# Side-chain replacements in a nanobody against a DUF5130 family protein

The target is a DUF5130 family protein from Actinospica, or possibly one domain of it: MAPGEATVIESAQIQRAIKIAEKRTGLNWSVFVGDLGAEPRAEALARHGALGPAAAESVLLAVDPAKHRLEIVTGSRARKRLDDRSCALAAASMAGTFAVRDLDGGIARGILALVEHVRRG

The starting binder is a nanobody, numbered sequentially along its chain: QVQLVESGGGSVQAGGSLRLSCAASGRTSSIYAMAWFRQAPGKERENVAVINWGGGSTYYAESVKGRFTISRDNAKNTVYLQMNSLKPEDTAVYYCAALLEITSRLRDPALYAYWGQGTQVTVSS

In silico complex, binder last:
């Protein structure tokens, strides 16, 4: 069983990072780990939209570990505080960790790095 | 896409029991949590119970602790709500819902992307 292909649904590291991020920023943070299909950006956008009324203030990290794909989607209000350049830099840093056996830690560190770039409104 | 179908609702006398089922189909491999919510007439929809899909950890509203049990059948992608010692206050439409993202807000209905159509539970005095 290859590392990083297992679901991380019960990951304590990711859950802790999300709680820290929500407390520090007031934004909603969520992570999807799984198959993003052939069009990962479109899939990530659809999943972000499906977050319902909270989507505008939400940051979604969508990770496809088997295909080494990562998408970060910010809602319309979240984007005013966390710009696309910061998300792109975090995504590039996180992509560098997909070849190692610490996917949970990489995602958690990526979240915490993004938090440092969130403007206080 | 995920489809959710509830069953098992009905009418029962106070003190009785019912078991609700929610069958999930479609892209179910990425479900993080399943939950039961309920809504009585004129009231807001409220969380009743949550189960994490992978590890099976459970959470319950205080009003149902000790009386209701949420469980899952991994092979059937089905979640159950066993409701014992039912009270007239439990009367509501019960909804199954699926959450596909890891989040700390497991009880917030706004974060659940997929919902069943609901099943009526009525508890008579």

Every structure and outcome here is a computed prediction, not a laboratory measurement.

## 1. Y32K

The starting design is our first baseline. Its Y32, in CDR1, rests against the target's I9 and hydrogen-bonds to Q15. The binder with Y32K is predicted to underperform the baseline. It has no reliable pose, which suggests that a flexible, charged chain is a poor substitute for the ring. We keep tyrosine.

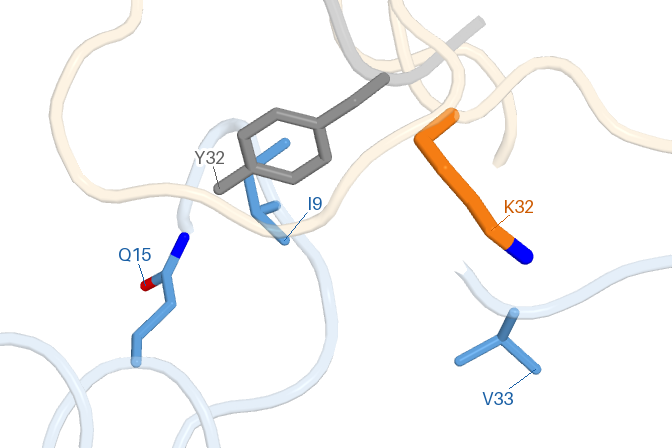
Y32K with target I9, Q15 and V33, showing the old side chain in gray, the new one in orange and target residues in blue. These views use one predicted model apiece and draw its polar contacts as dashes; the discussion ignores those that don't recur across predictions.

## 2. I102Y

The binder's I102, in CDR3, nestles among target V8, I9, I14, I18 and V31, and forms a backbone-to-backbone hydrogen bond with V31. If you make I102Y, predicted binding goes down. The binder cannot be placed with confidence, perhaps because tyrosine is the wrong shape for this aliphatic patch. Isoleucine stays.

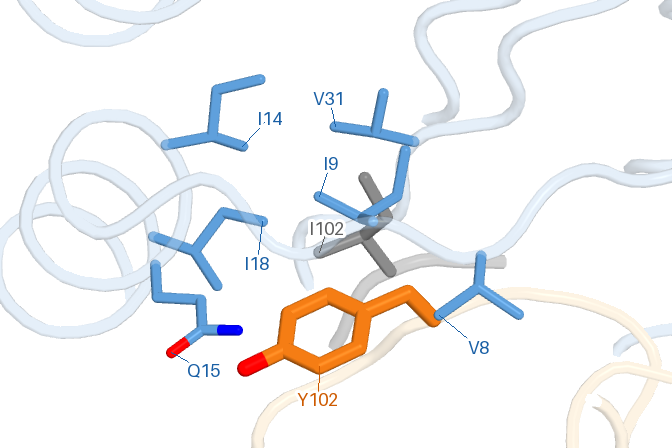
I102Y with target V8, I9, I14, Q15, I18 and V31.

## 3. Y32F

Y32F removes only the hydroxyl from the binder tyrosine that contacts target I9 and Q15. Against the baseline, it likely wins on predicted binding. The ring now lies against Q15, on a target helix. Binder I102 trades target V8 for S11, and binder G55 loses its backbone hydrogen bond to target E10. Ring packing seems to matter more here than hydrogen bonding. This variant becomes the baseline.

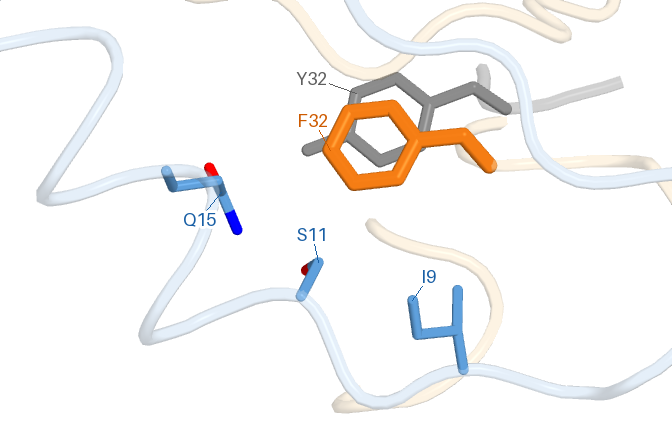
Y32F with target I9, S11 and Q15.

## 4. I102L

I102L swaps in an isomer at the binder position that now touches target S11, I14, I18 and V31. The computed outcome is strongly negative for binding, and no dependable pose emerges. Leucine is similarly hydrophobic but branches one carbon farther out, so shape is the likely problem. The baseline stands.

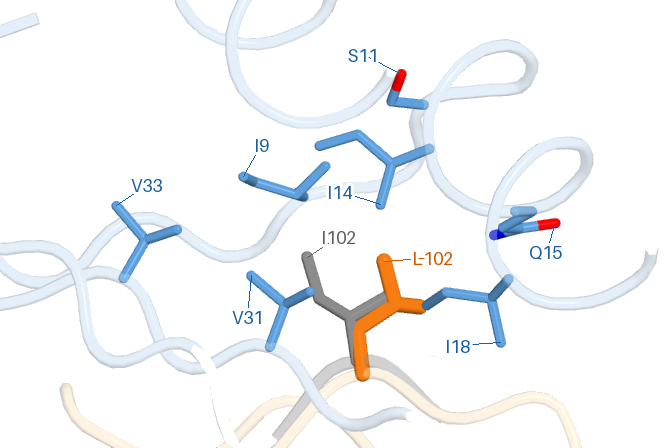
I102L with target I9, S11, I14, Q15, I18, V31 and V33.

## 5. F32G and L100V

This variant combines F32G, at the binder ring lying on target Q15, with L100V, at a CDR3 leucine lying on the target's own F32. It is predicted to be the weaker binder.

G32 makes no lasting contact, and V100 only grazes target A6, F32 and R47. Binder I102 trades target I18 for Q15, and binder R27 loses a salt bridge to target D35. Both replacements remove packing surface, but we cannot divide the blame. Neither is kept.

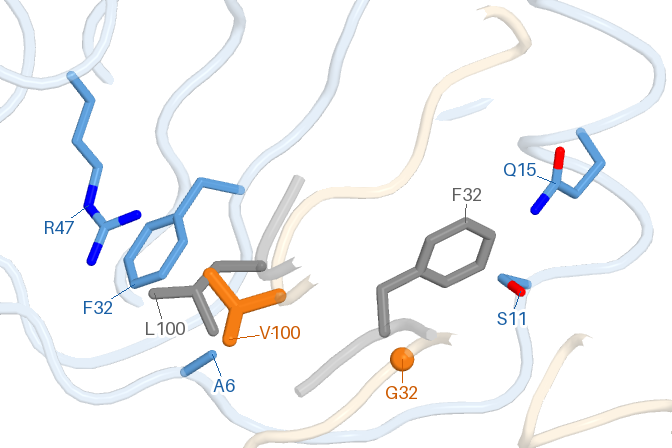
F32G and L100V with target A6, S11, Q15, F32 and R47.

## 6. S30N

S30N lengthens a binder CDR1 residue that only brushes target F32. The variant is predicted to outbind the baseline. N30 settles against that ring, although the salt bridge from binder R27 to target D35 disappears. The longer side chain probably reaches surface that serine cannot. We carry S30N forward.

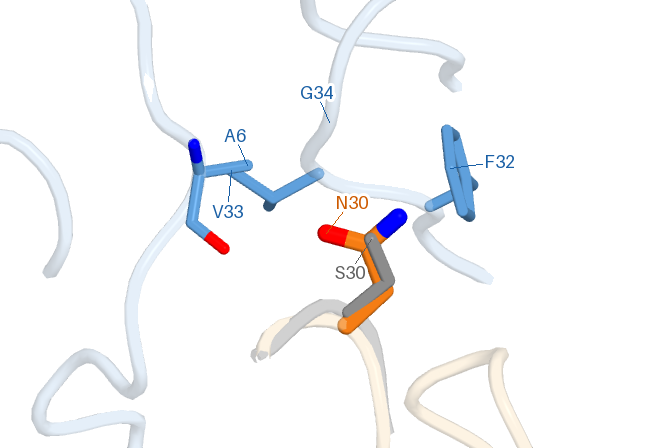
S30N with target A6, F32, V33 and G34.

## 7. F32L

F32L puts a branched aliphatic side chain where the binder's ring meets target Q15. With this replacement, predicted binding falls sharply, and the pose becomes uncertain. Hydrophobicity alone appears insufficient: a flat ring may fit against the glutamine better. Phenylalanine stays.

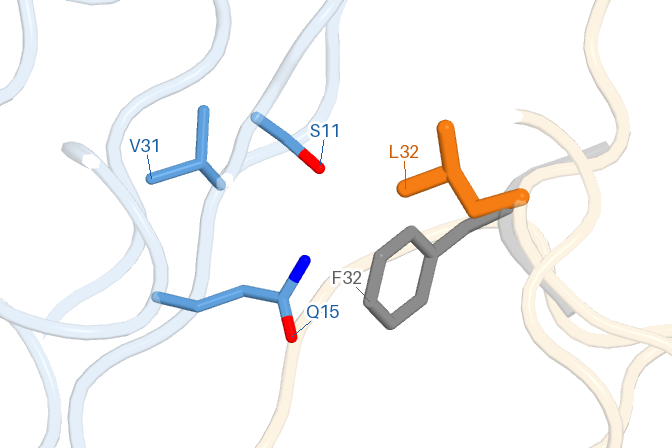
F32L, overlaid on the baseline's pose, with target S11, Q15 and V31.

## 8. R105Y

The binder's R105, in CDR3, leans on N28 in a target strand. Against the baseline, R105Y likely loses by a wide margin in modelled binding. No trustworthy pose remains. Arginine's reach, flexibility or charge could matter, but its contact with N28 does not explain so large a loss. We retain arginine.

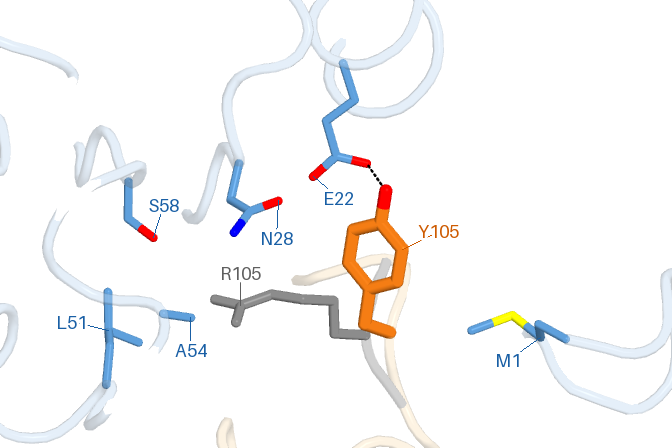
R105Y with target M1, E22, N28, L51, A54 and S58.

## 9. I102L

I102L is now made in the baseline carrying N30, where binder I102 contacts target S11, I14 and V31. The computed effect on binding is again strongly negative, with no reliable pose. The preference for isoleucine holds in both backgrounds, supporting the idea that branching matters. The replacement is dropped.

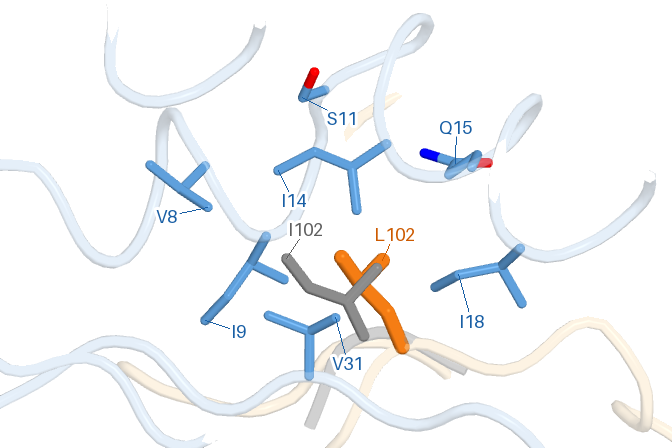
I102L with target V8, I9, S11, I14, Q15, I18 and V31.

## 10. T103A

T103A trims a binder CDR3 residue that lightly touches target I18, W29 and S30. The resulting variant is expected to bind more weakly than the baseline.

The pose shifts, giving A103 a backbone hydrogen bond to target Q15 and bringing binder S104 against target K19. Meanwhile binder L100, R105 and L111 lose their packing on target F32, N28 and L51, respectively. Threonine may help hold the loop in shape despite its light contacts, and we keep it.

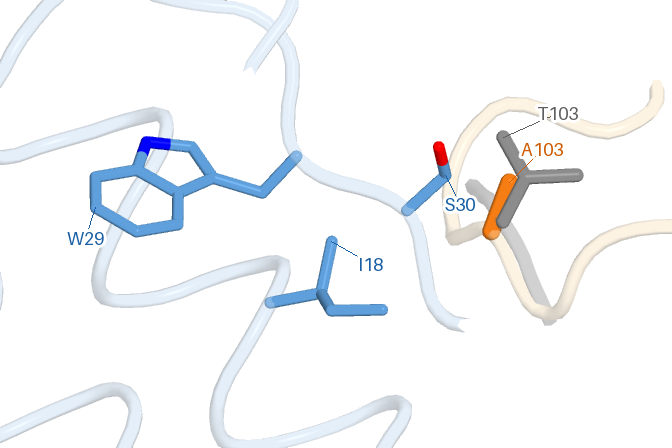
T103A with target I18, W29 and S30.

## 11. G54K

The binder's G54, in CDR2, skims V8 in a target loop. The binder with G54K is predicted to fall short of the baseline. Lysine only grazes target E10, so the opposite charges yield no steady salt bridge. The contacts leave the loss unexplained, though the binder's loop may need glycine's flexibility. Glycine stays.

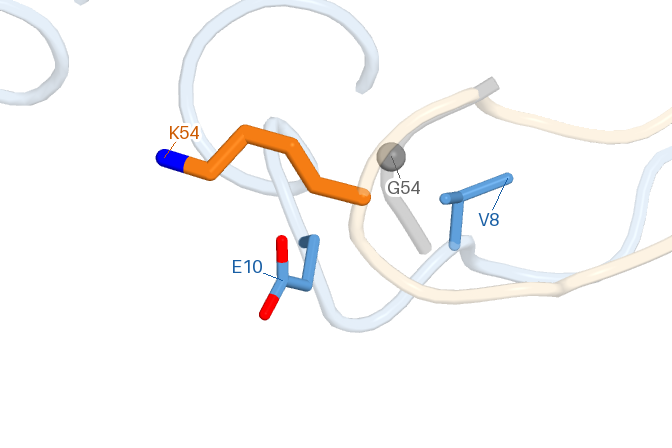
G54K with target V8 and E10.

## 12. I102S

I102S places a small polar residue where the binder meets target S11, I14 and V31. Make this replacement and predicted binding drops steeply. The binder has no convincing pose, probably because serine leaves the hydrophobic patch unfilled. Together with the tyrosine and leucine variants, this suggests a site selective for both size and shape. I102 remains.

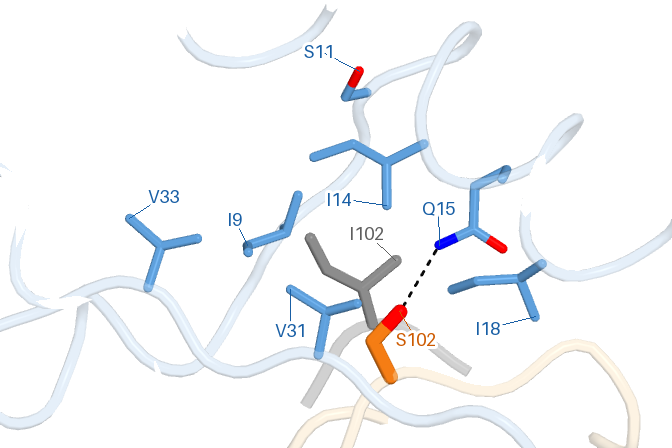
I102S with target I9, S11, I14, Q15, I18, V31 and V33.

## 13. F32P

F32P exchanges the binder's ring on target Q15 for backbone-constraining proline. In predicted binding, it likely loses heavily to the baseline.

P32 has no persistent target contact, and the pose moves. Binder G55 regains its backbone hydrogen bond to target E10, while binder E101 hydrogen-bonds to target S30 and rests on L60. However, binder L100 and E101 leave target F32, and binder L111 leaves target L51. The new contacts apparently cannot make up for the missing ring and lost packing. We discard it.

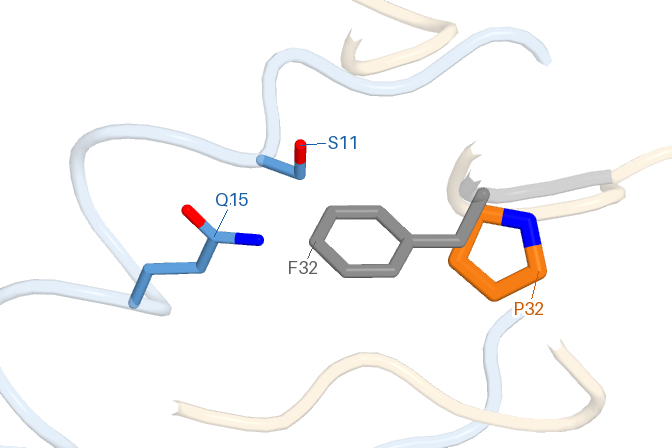
F32P with target S11 and Q15.

## 14. N30G

N30G removes the binder side chain resting on target F32. The computed outcome is negative for binding. Glycine makes no steady contact, which fits the comparison with serine: this position seems to benefit from enough length to reach the ring. Asparagine stays.

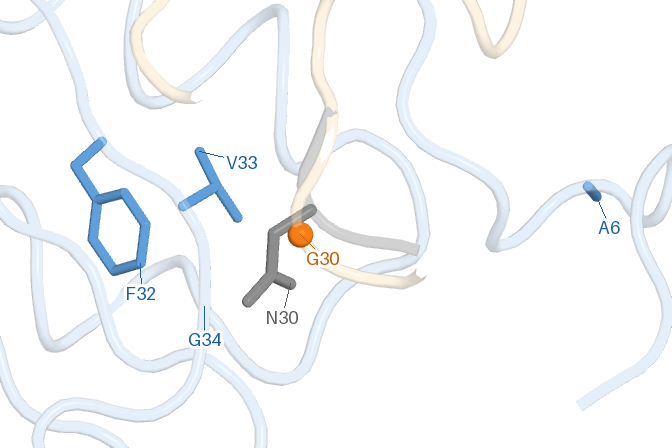
N30G with target A6, F32, V33 and G34.

## 15. L100E

L100E introduces a negative charge at the binder leucine that lies against target F32. This variant is predicted to be the stronger binder.

E100 still contacts the ring and adds a salt bridge to R47 on a target helix, although binder E101 loses its own packing on target F32. Glutamate plausibly suits both neighbors, with its methylenes against the ring and its carboxylate near the arginine. It joins the baseline.

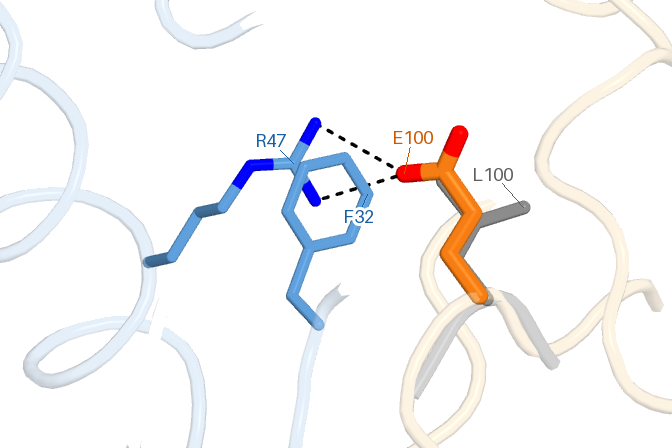
L100E with target F32 and R47.

## 16. F32Y

F32Y restores the hydroxyl to the binder ring lying on target Q15. The variant is predicted to underperform the baseline. A hydrogen bond to Q15 replaces the packing, echoing the earlier comparison of these residues. The bond may not repay the cost of stripping water from the polar groups. We keep phenylalanine.

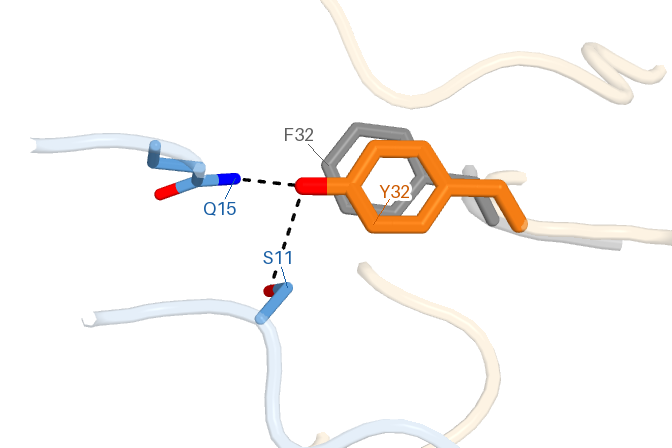
F32Y with target S11 and Q15.

## 17. N52K and E101L

N52K changes a binder CDR2 residue that just reaches target Q15, while E101L changes a CDR3 glutamate currently salt-bridged to target R47. If you make both, predicted binding goes up.

K52 hydrogen-bonds to Q15, and L101 lies against target F32. Lysine's reach may help, and with binder E100 already pairing with R47, position 101 may be better spent on hydrophobic contact. Neither replacement is tested alone, so the credit belongs to the pair. Both are kept.

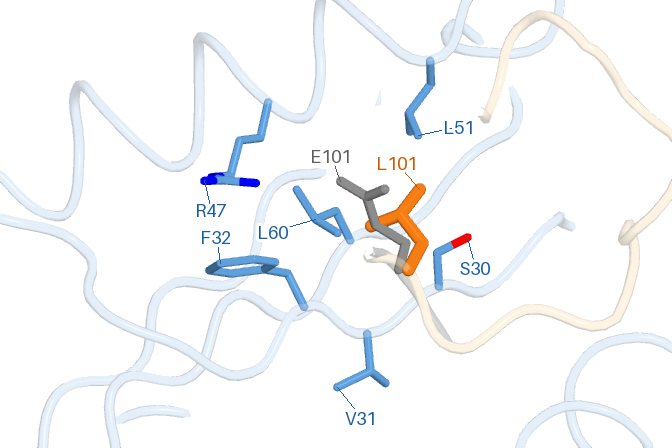
E101L with target S30, V31, F32, R47, L51 and L60.

## What this target wants from a binder

The best design carries S30N, Y32F, N52K, L100E and E101L. It has a confidently modelled interface and is predicted to bind far better than the starting design.

Its sequence is: QVQLVESGGGSVQAGGSLRLSCAASGRTSNIFAMAWFRQAPGKERENVAVIKWGGGSTYYAESVKGRFTISRDNAKNTVYLQMNSLKPEDTAVYYCAALELITSRLRDPALYAYWGQGTQVTVSS

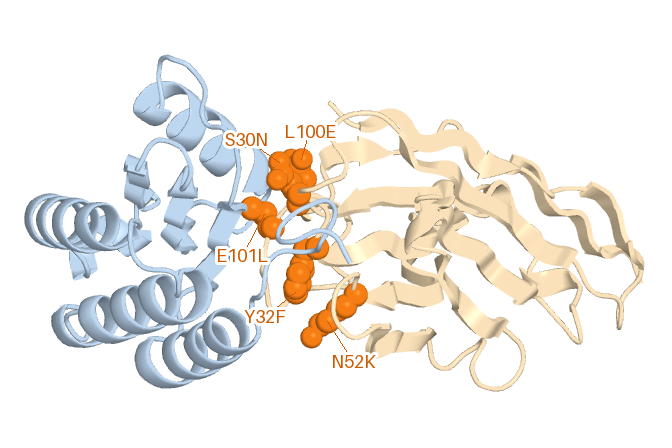
The final complex, with the target in pale blue, the binder in pale orange and side chains that differ from the start as orange spheres.

The predictions favor isoleucine at binder position 102, fitted against target S11, I14, I18 and V31 and joined to the V31 strand by a backbone hydrogen bond. At target Q15, they favor phenylalanine at binder position 32, accompanied by a hydrogen bond from binder K52. Around target F32 and R47, they favor glutamate at binder position 100 for packing and charge pairing, with leucine at 101, whose benefit is seen only together with K52. Asparagine is preferred at binder position 30, though it is not among the final design's steady contacts.

Binder W53 on target V8, S104 hydrogen-bonded to target E22 and L111 on target L51 complete the modelled interface, but their alternatives are untested. The predictions also favor keeping binder R105, which rests on target N28, along with T103 and G54. They argue against tyrosine, leucine or serine at binder position 102, against losing the ring or adding a hydroxyl at 32, and against assuming that an extra hydrogen bond or a nearby opposite charge will improve binding.